User: Which surface of the Vibrio head-tail connector protein does this antibody Fv cover?

Target: MIELSEIKLQCRIEIEDTYEDRYLEMLLKAAQSYIDTFLNQKVRWDGSTGDIPLYHDIKLAVLMLIGHWYENREATTAINLKEVPLATNCLLEQYRVIQTGYLRDSV

Starting design: VH: EVQLVESGGGLVQPGGSLRLSCAASGFTIYRSAIHWVRQAPGKGLEWVGWIIVHIGFTDYADSVKGRFTISADTSKNTAYLQMNSLRAEDTAVYYCARMDSEDDYWGQGTLVTVSS VL: DIQMTQSPSSLSASVGDRVTITCRASQDINYLLAWYQQKPGKAPKLLIYSADKLDSGVPSRFSGSGSGTDFTLTISSLQPEDFATYYCQQEDETPYTFGQGTKVEIK

Modelled complex:
Amino acid sequence: MIELSEIKLQCRIEIEDTYEDRYLEMLLKAAQSYIDTFLNQKVRWDGSTGDIPLYHDIKLAVLMLIGHWYENREATTAINLKEVPLATNCLLEQYRVIQTGYLRDSV
Amino acid sequence: EVQLVESGGGLVQPGGSLRLSCAASGFTIYRSAIHWVRQAPGKGLEWVGWIIVHIGFTDYADSVKGRFTISADTSKNTAYLQMNSLRAEDTAVYYCARMDSEDDYWGQGTLVTVSS
Amino acid sequence: DIQMTQSPSSLSASVGDRVTITCRASQDINYLLAWYQQKPGKAPKLLIYSADKLDSGVPSRFSGSGSGTDFTLTISSLQPEDFATYYCQQEDETPYTFGQGTKVEIK
């Protein structure tokens, strides 16, 4: 489980400042969607169904991604916002499920 | 002041297309999540989809997925709802809204009627 | 999709009455619930976000409570301007579904 307080710490937002709580939750959903797609499998984000647990590396990747997006929200020249920091992808690569090289899915 | 204004509604035949605009003033949509919500006459509210503008992330309700596309043009401070393959059940007042803080901002709505 | 069920569908009440509207989610949505008020011909107006936090400018007679699957909107002393339709909306996962609405009518 990724708590809003952890996201606020990453973004340097006071815990008592609730003004952007809804926006931070929306960024969290976007980050979870990105990571599930990147891994080609589903993380158990809240202890529900999924293929793999929320490992510490994955949690750190979420926080880094949200921090990156939040910081660049203020930028007027935000380029490559869909590209993630290299460190984020390095943390995730070990959990990635890669399709085999078959020409067509026959199995 | 903060304002959202929808436009582009009207009468369209089934299978037709229509593009709605959501013009924002008093804030920068680049820093916002913009939602589209519709309400069929005499019915409740239905979430249509959203865009987190600065990262380009979108998602949609199943009822419109594949037919509707949400986009934004930050130079015009405007979000769009492109509606294709329209059906009678898409008839509704369409609202755009910023729902990403303690304060919500909603437009006045624009009516879309899908009828032969 | 998360189903949101409001109860009751309508109610009749007098000025000064205490009014309670409930909203049930088909799965745990934590505290990610908003309440809206809508008057005929108008856009919805946010009352409560994150289950129990008042939007700015909302009168203190409105309050929200609950977490998980069961949520309540309470109007402690109904005023003439409170006759409207009320909707809950979950903000946990897309599609961000609304309840079917509760119409509050004058008795």

Expert: It covers a helical face and the loop before it, from T18 to S33, plus a neighbouring patch between W69 and L81. All structures and outcomes here are computed, with no affinity measurements behind them.

H: and L: mark heavy- and light-chain residues, and target residues have no prefix. Numbering is sequential along each chain. Each step modifies the incumbent, the best design so far, and is compared with it.

User: What does H:H54V/H:G56T/L:E91Y do?

Expert: H:H54, in CDR-H2, hydrogen-bonds to Y23 and the W69 backbone and rests against R73 and L81. H:G56 grazes K82, and L:E91, in CDR-L3, forms a salt bridge with R22. The variant is expected to be a weaker binder. Valine touches only L81, threonine still grazes K82, and tyrosine meets R22 without a countercharge. Losing the polar pairings probably hurts.

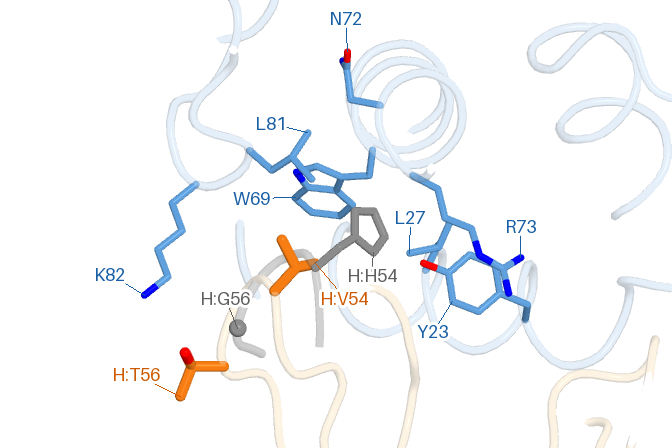
H:H54V/H:G56T near Y23, W69, L81 and K82, with old side chains gray, new ones orange and target residues blue. In every panel, a dashed line is a polar contact in that particular model; the description keeps to bonds found in a majority of the models.

User: And H:D100L/H:S101F/H:E102S in CDR-H3?

Expert: These residues make backbone hydrogen bonds with Y23, R22 and Y19 respectively, and H:E102 also bonds to T18. A weaker binder is expected. Leucine lies against Y23 and phenylalanine against Y19 and E20, but of those bonds only the one to Y19 survives. The bulkier side chains may displace the loop.

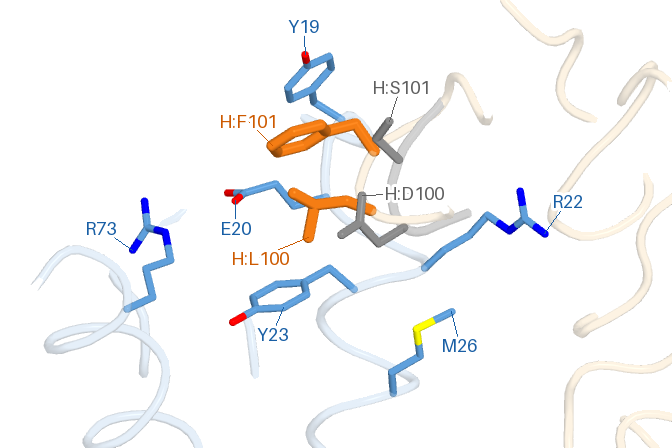
H:D100L/H:S101F beside Y19, E20, R22 and Y23.

User: What about H:I52P/H:G56D/L:Y31R?

Expert: H:I52 sits against Y23 and M26, H:G56 skims K82, and L:Y31, in CDR-L1, hydrogen-bonds to E25. This design is expected to be a much weaker binder. Its placement is too uncertain to assign contacts. Proline could distort CDR-H2, but the three effects cannot be separated.

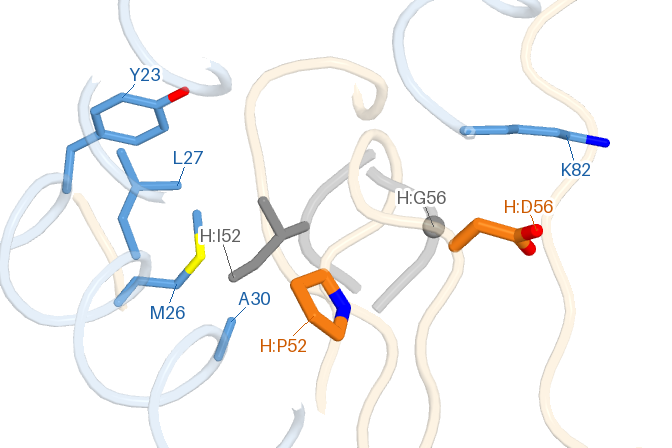
H:I52P/H:G56D with Y23, M26 and K82.

User: How does H:I55E/H:F57V/L:Y49L fare?

Expert: In CDR-H2, H:I55 contacts W69 and H:F57 covers A30 and S33, while framework residue L:Y49 leans on R22. The result is expected to be a weaker binder. Glutamate still meets W69 and leucine R22, but valine misses S33. A charge beside tryptophan and reduced coverage of the helix are both plausible costs.

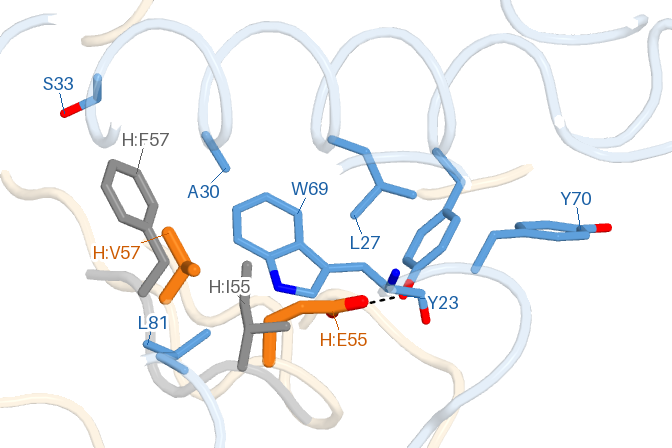
H:I55E/H:F57V near A30, S33 and W69.

User: What happens with H:R31T alone?

Expert: This CDR-H1 arginine forms a salt bridge with E74 and bonds to R73 through its backbone. The variant is expected to be a comparable binder, so the incumbent stays. Threonine keeps the backbone bond and packing with R73, suggesting that the E74 bridge is dispensable.

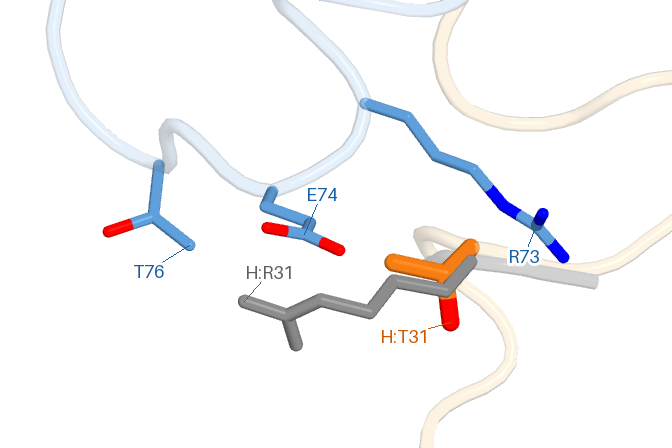
H:R31T beside R73 and E74.

User: And H:D103S?

Expert: H:D103, in CDR-H3, only brushes Y19. Predicted binding is about the same, and the substitution is not kept. Serine has no lasting contact, and H:E102 loses its bonds to the Y19 backbone, apparently at little cost.

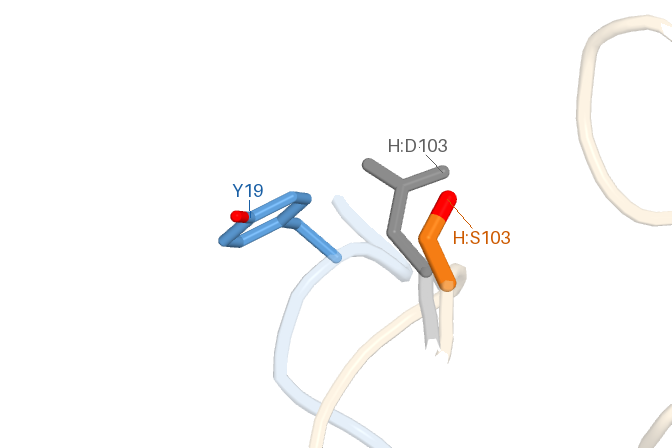
H:D103S near Y19.

User: What does H:Y30R change?

Expert: H:Y30, in CDR-H1, makes only glancing contact with N72, R73, A75 and L81. With arginine, the design is expected to be a stronger binder and becomes the incumbent. H:R30 hydrogen-bonds to the backbones of N72, R73 and A75. Its length and multiple donors likely suit this cluster of carbonyls.

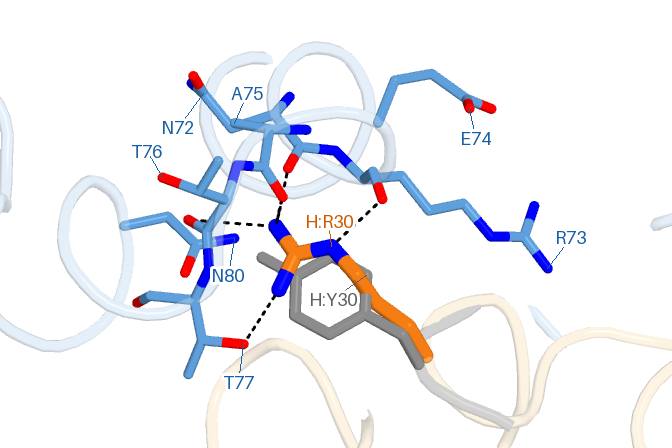
H:Y30R beside N72, R73 and A75.

User: What comes of H:I55W?

Expert: The isoleucine rests on W69. Its replacement is expected to give a weaker binder. Tryptophan adds A30, A31 and Y34 as partners, but H:I52 loses Y23 and M26. The large ring may gain its contacts by pushing its neighbour away.

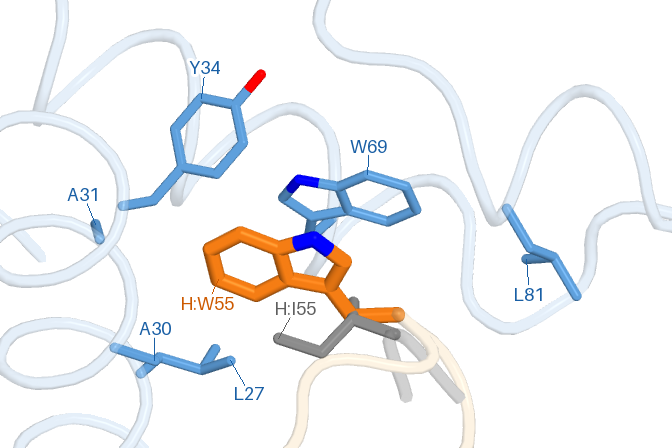
H:I55W among A30, A31, Y34 and W69.

User: How about H:F57H/L:E91I/L:Y96T?

Expert: H:F57 covers A30 and S33, L:E91 pairs with R22, and L:Y96, in CDR-L3, grazes K29. This step is expected to yield a weaker binder. Histidine retains only A30, isoleucine merely lies against R22, and threonine has no persistent partner. The lost salt bridge may contribute, as may the loss of the H:H54 bond to Y23.

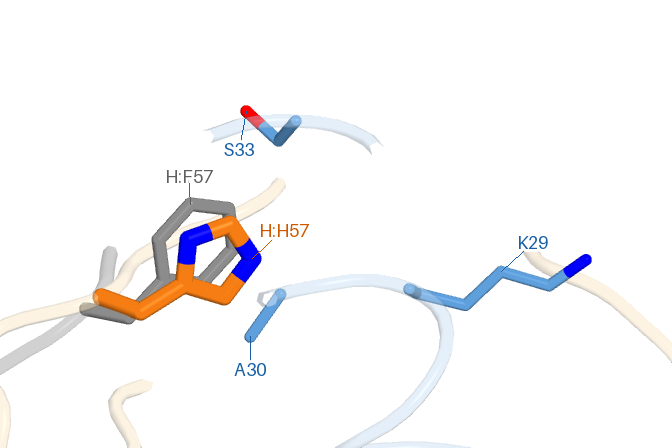
H:F57H near K29, A30 and S33.

User: And H:R30H/H:H54F/L:D92W?

Expert: H:R30 bonds to the N72, R73 and A75 backbones, H:H54 bonds to Y23 and W69, and L:D92, in CDR-L3, forms a salt bridge with K29. The combination is expected to be a weaker binder. H:H30 keeps only the A75 bond, phenylalanine contacts L27, W69, R73 and L81, and tryptophan touches D46 instead of K29. The added packing seemingly cannot replace the hydrogen bonds.

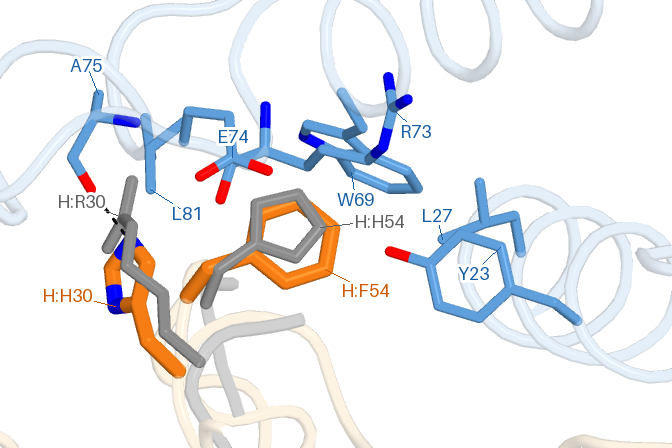
H:R30H/H:H54F with Y23, W69, R73, A75 and L81.

User: What does H:D104Y do?

Expert: H:D104, in CDR-H3, forms a salt bridge with R22. A much weaker binder is expected. Tyrosine touches and hydrogen-bonds to R22, but supplies no charge, and H:D100 loses its backbone bond to Y23. The small carboxylate probably both balances R22 and helps seat the loop.

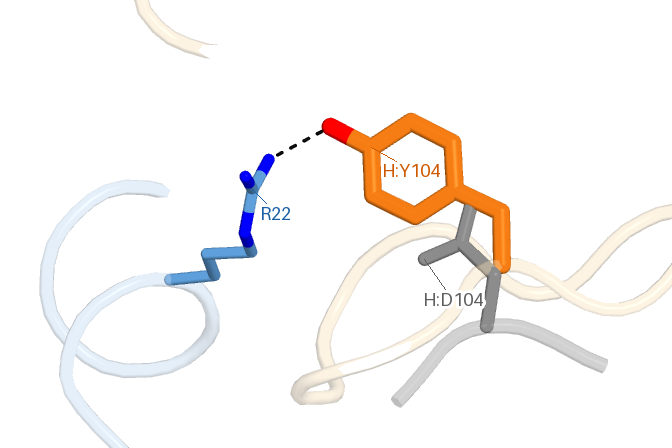
H:D104Y beside R22.

User: What about H:R31E/H:E102G/L:D92H?

Expert: H:R31 pairs with E74 but puts positive charge near R73. H:E102 bonds to T18 and Y19, and L:D92 pairs with K29. This variant is expected to be a stronger binder and becomes the incumbent.

Glutamate and glycine preserve the backbone bonds to R73 and Y19, while histidine only skims K29. H:D100 gains a salt bridge with R73, and H:D103 a hydrogen bond to Y19. A better charge balance around R73 may be responsible, though no substitution is isolated.

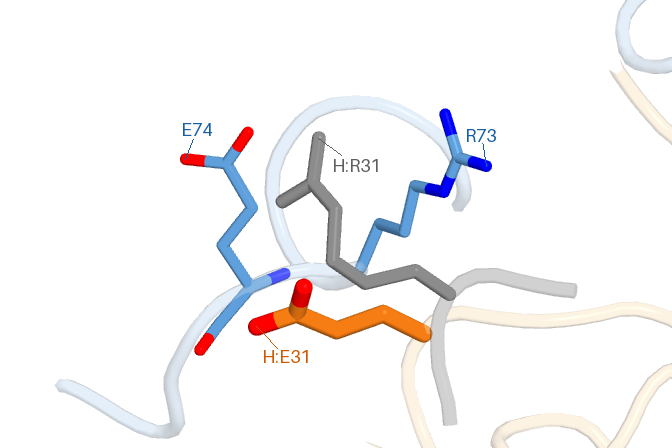
H:R31E beside R73 and E74.

User: How does H:S101T/H:D103Q/L:E91D turn out?

Expert: H:S101 touches Y19 and bonds to R22 through its backbone, H:D103 bonds to Y19, and L:E91 pairs with R22. The design is expected to be a weaker binder. Aspartate keeps the R22 bridge, but both hydrogen bonds vanish, as does the H:D100 bridge to R73. Even modest changes may shift CDR-H3.

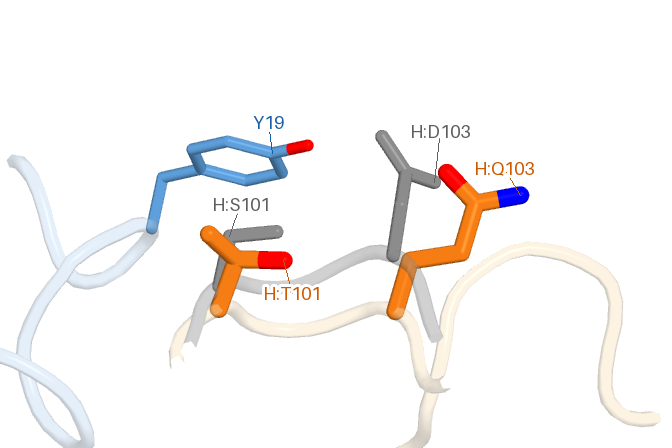
H:S101T/H:D103Q near Y19.

User: And H:I52L?

Expert: H:I52 now sits against M26 and L27. A binder of similar strength is expected, so isoleucine stays. Leucine touches Y23 and M26, suggesting that either aliphatic shape fits.

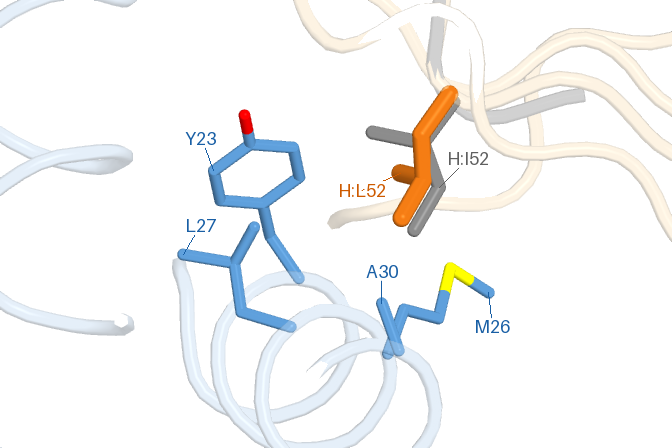
H:I52L among Y23, M26 and L27.

User: What happens with L:Y31Q/L:Y49L/L:Y96Q?

Expert: L:Y31 now has no stable contact, L:Y49 leans on R22, and L:Y96 on K29. The result is expected to be a stronger binder, and all three carry forward. Leucine keeps R22, and neither glutamine holds a target contact. Elsewhere H:A33 gains M26 and H:F57 gains K29. Smaller side chains might let the heavy chain settle, but the contacts do not clearly explain the gain.

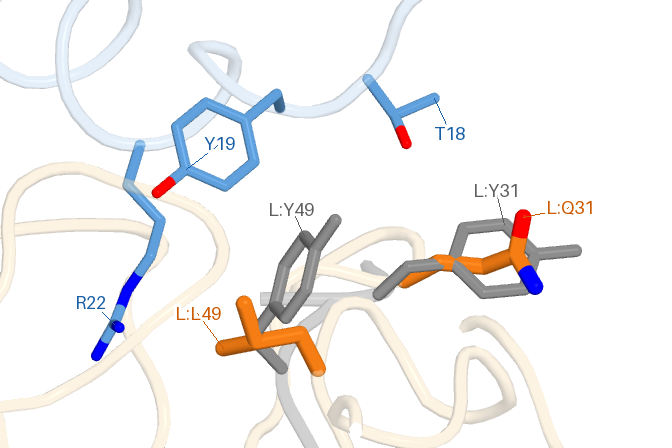
L:Y31Q/L:Y49L with T18, Y19 and R22.

User: How about H:W50V/H:H54I/H:F57E?

Expert: H:W50 covers M26 and K29, H:H54 bonds to Y23 and W69, and H:F57 spans K29, A30 and S33. This CDR-H2 variant is expected to be a much weaker binder. Valine retains only M26, isoleucine touches R73 and L81 without hydrogen bonds, and glutamate scarcely reaches S33. Losing aromatic coverage and polar anchors together is the likely cause.

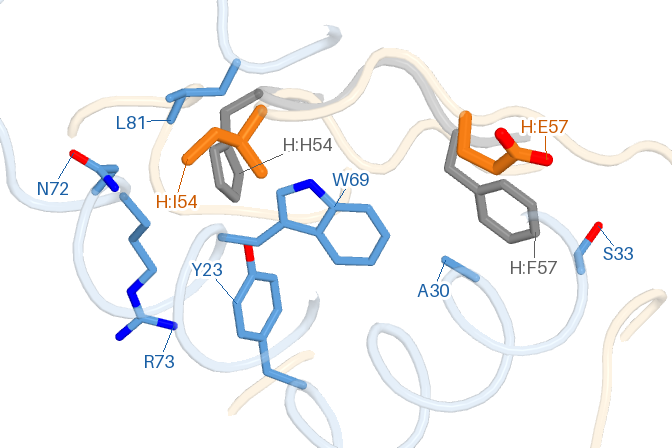
H:H54I/H:F57E near Y23, S33, W69 and R73.

User: What does H:R98G do?

Expert: H:R98, at the base of CDR-H3, lies near the like-charged R73. With glycine, a weaker binder is expected. The position loses target contact, H:H35 loses M26, and H:D103 stops packing against Y19. Arginine may support the loop enough to outweigh any repulsion.

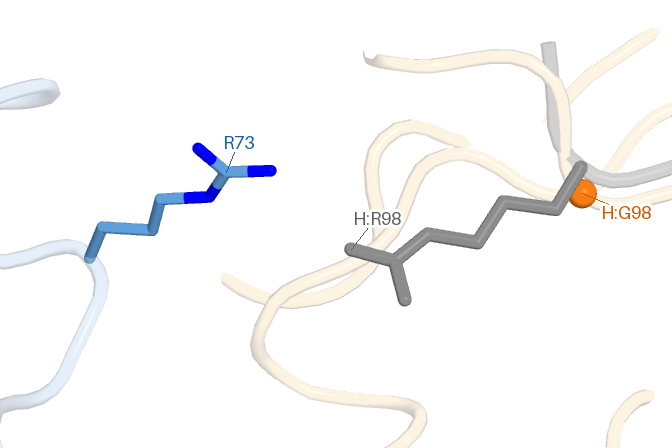
H:R98G near R73.

User: Which design is best overall?

Expert: The incumbent carrying H:Y30R/H:R31E/H:E102G/L:Y31Q/L:Y49L/L:D92H/L:Y96Q is expected to be a much stronger binder than the start, and its interface is confidently modelled.

Final design: VH: EVQLVESGGGLVQPGGSLRLSCAASGFTIRESAIHWVRQAPGKGLEWVGWIIVHIGFTDYADSVKGRFTISADTSKNTAYLQMNSLRAEDTAVYYCARMDSGDDYWGQGTLVTVSS VL: DIQMTQSPSSLSASVGDRVTITCRASQDINQLLAWYQQKPGKAPKLLILSADKLDSGVPSRFSGSGSGTDFTLTISSLQPEDFATYYCQQEHETPQTFGQGTKVEIK

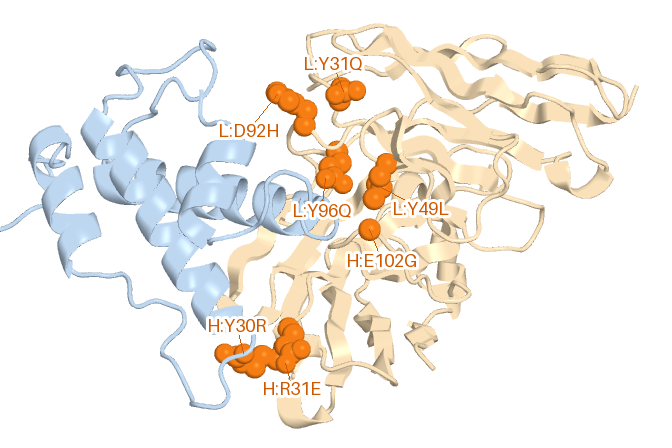
The whole final complex, with the target pale blue, the binder pale orange and side chains that differ from the start as orange spheres.

User: What does this target want from a binder?

Expert: The predictions favor acidic partners for R22, most clearly H:D104 and, on evidence from combined substitutions, L:E91. Around R73 they favor H:R30 donating to the target backbone, with H:E31 and H:D100 nearby. Along M26 to S33 they favor aromatic H:W50 and H:F57 and an aliphatic residue at H:52. H:H54 supplies hydrogen bonds to Y23 and the W69 backbone, while the CDR-H3 backbone holds Y19, R22 and Y23.

They argue against tryptophan at H:55, glycine at H:98 and tyrosine at H:104. Less directly, they disfavor proline at H:52, added bulk at H:100 and H:101, and trading the hydrogen bonds of H:H54 for hydrophobic packing.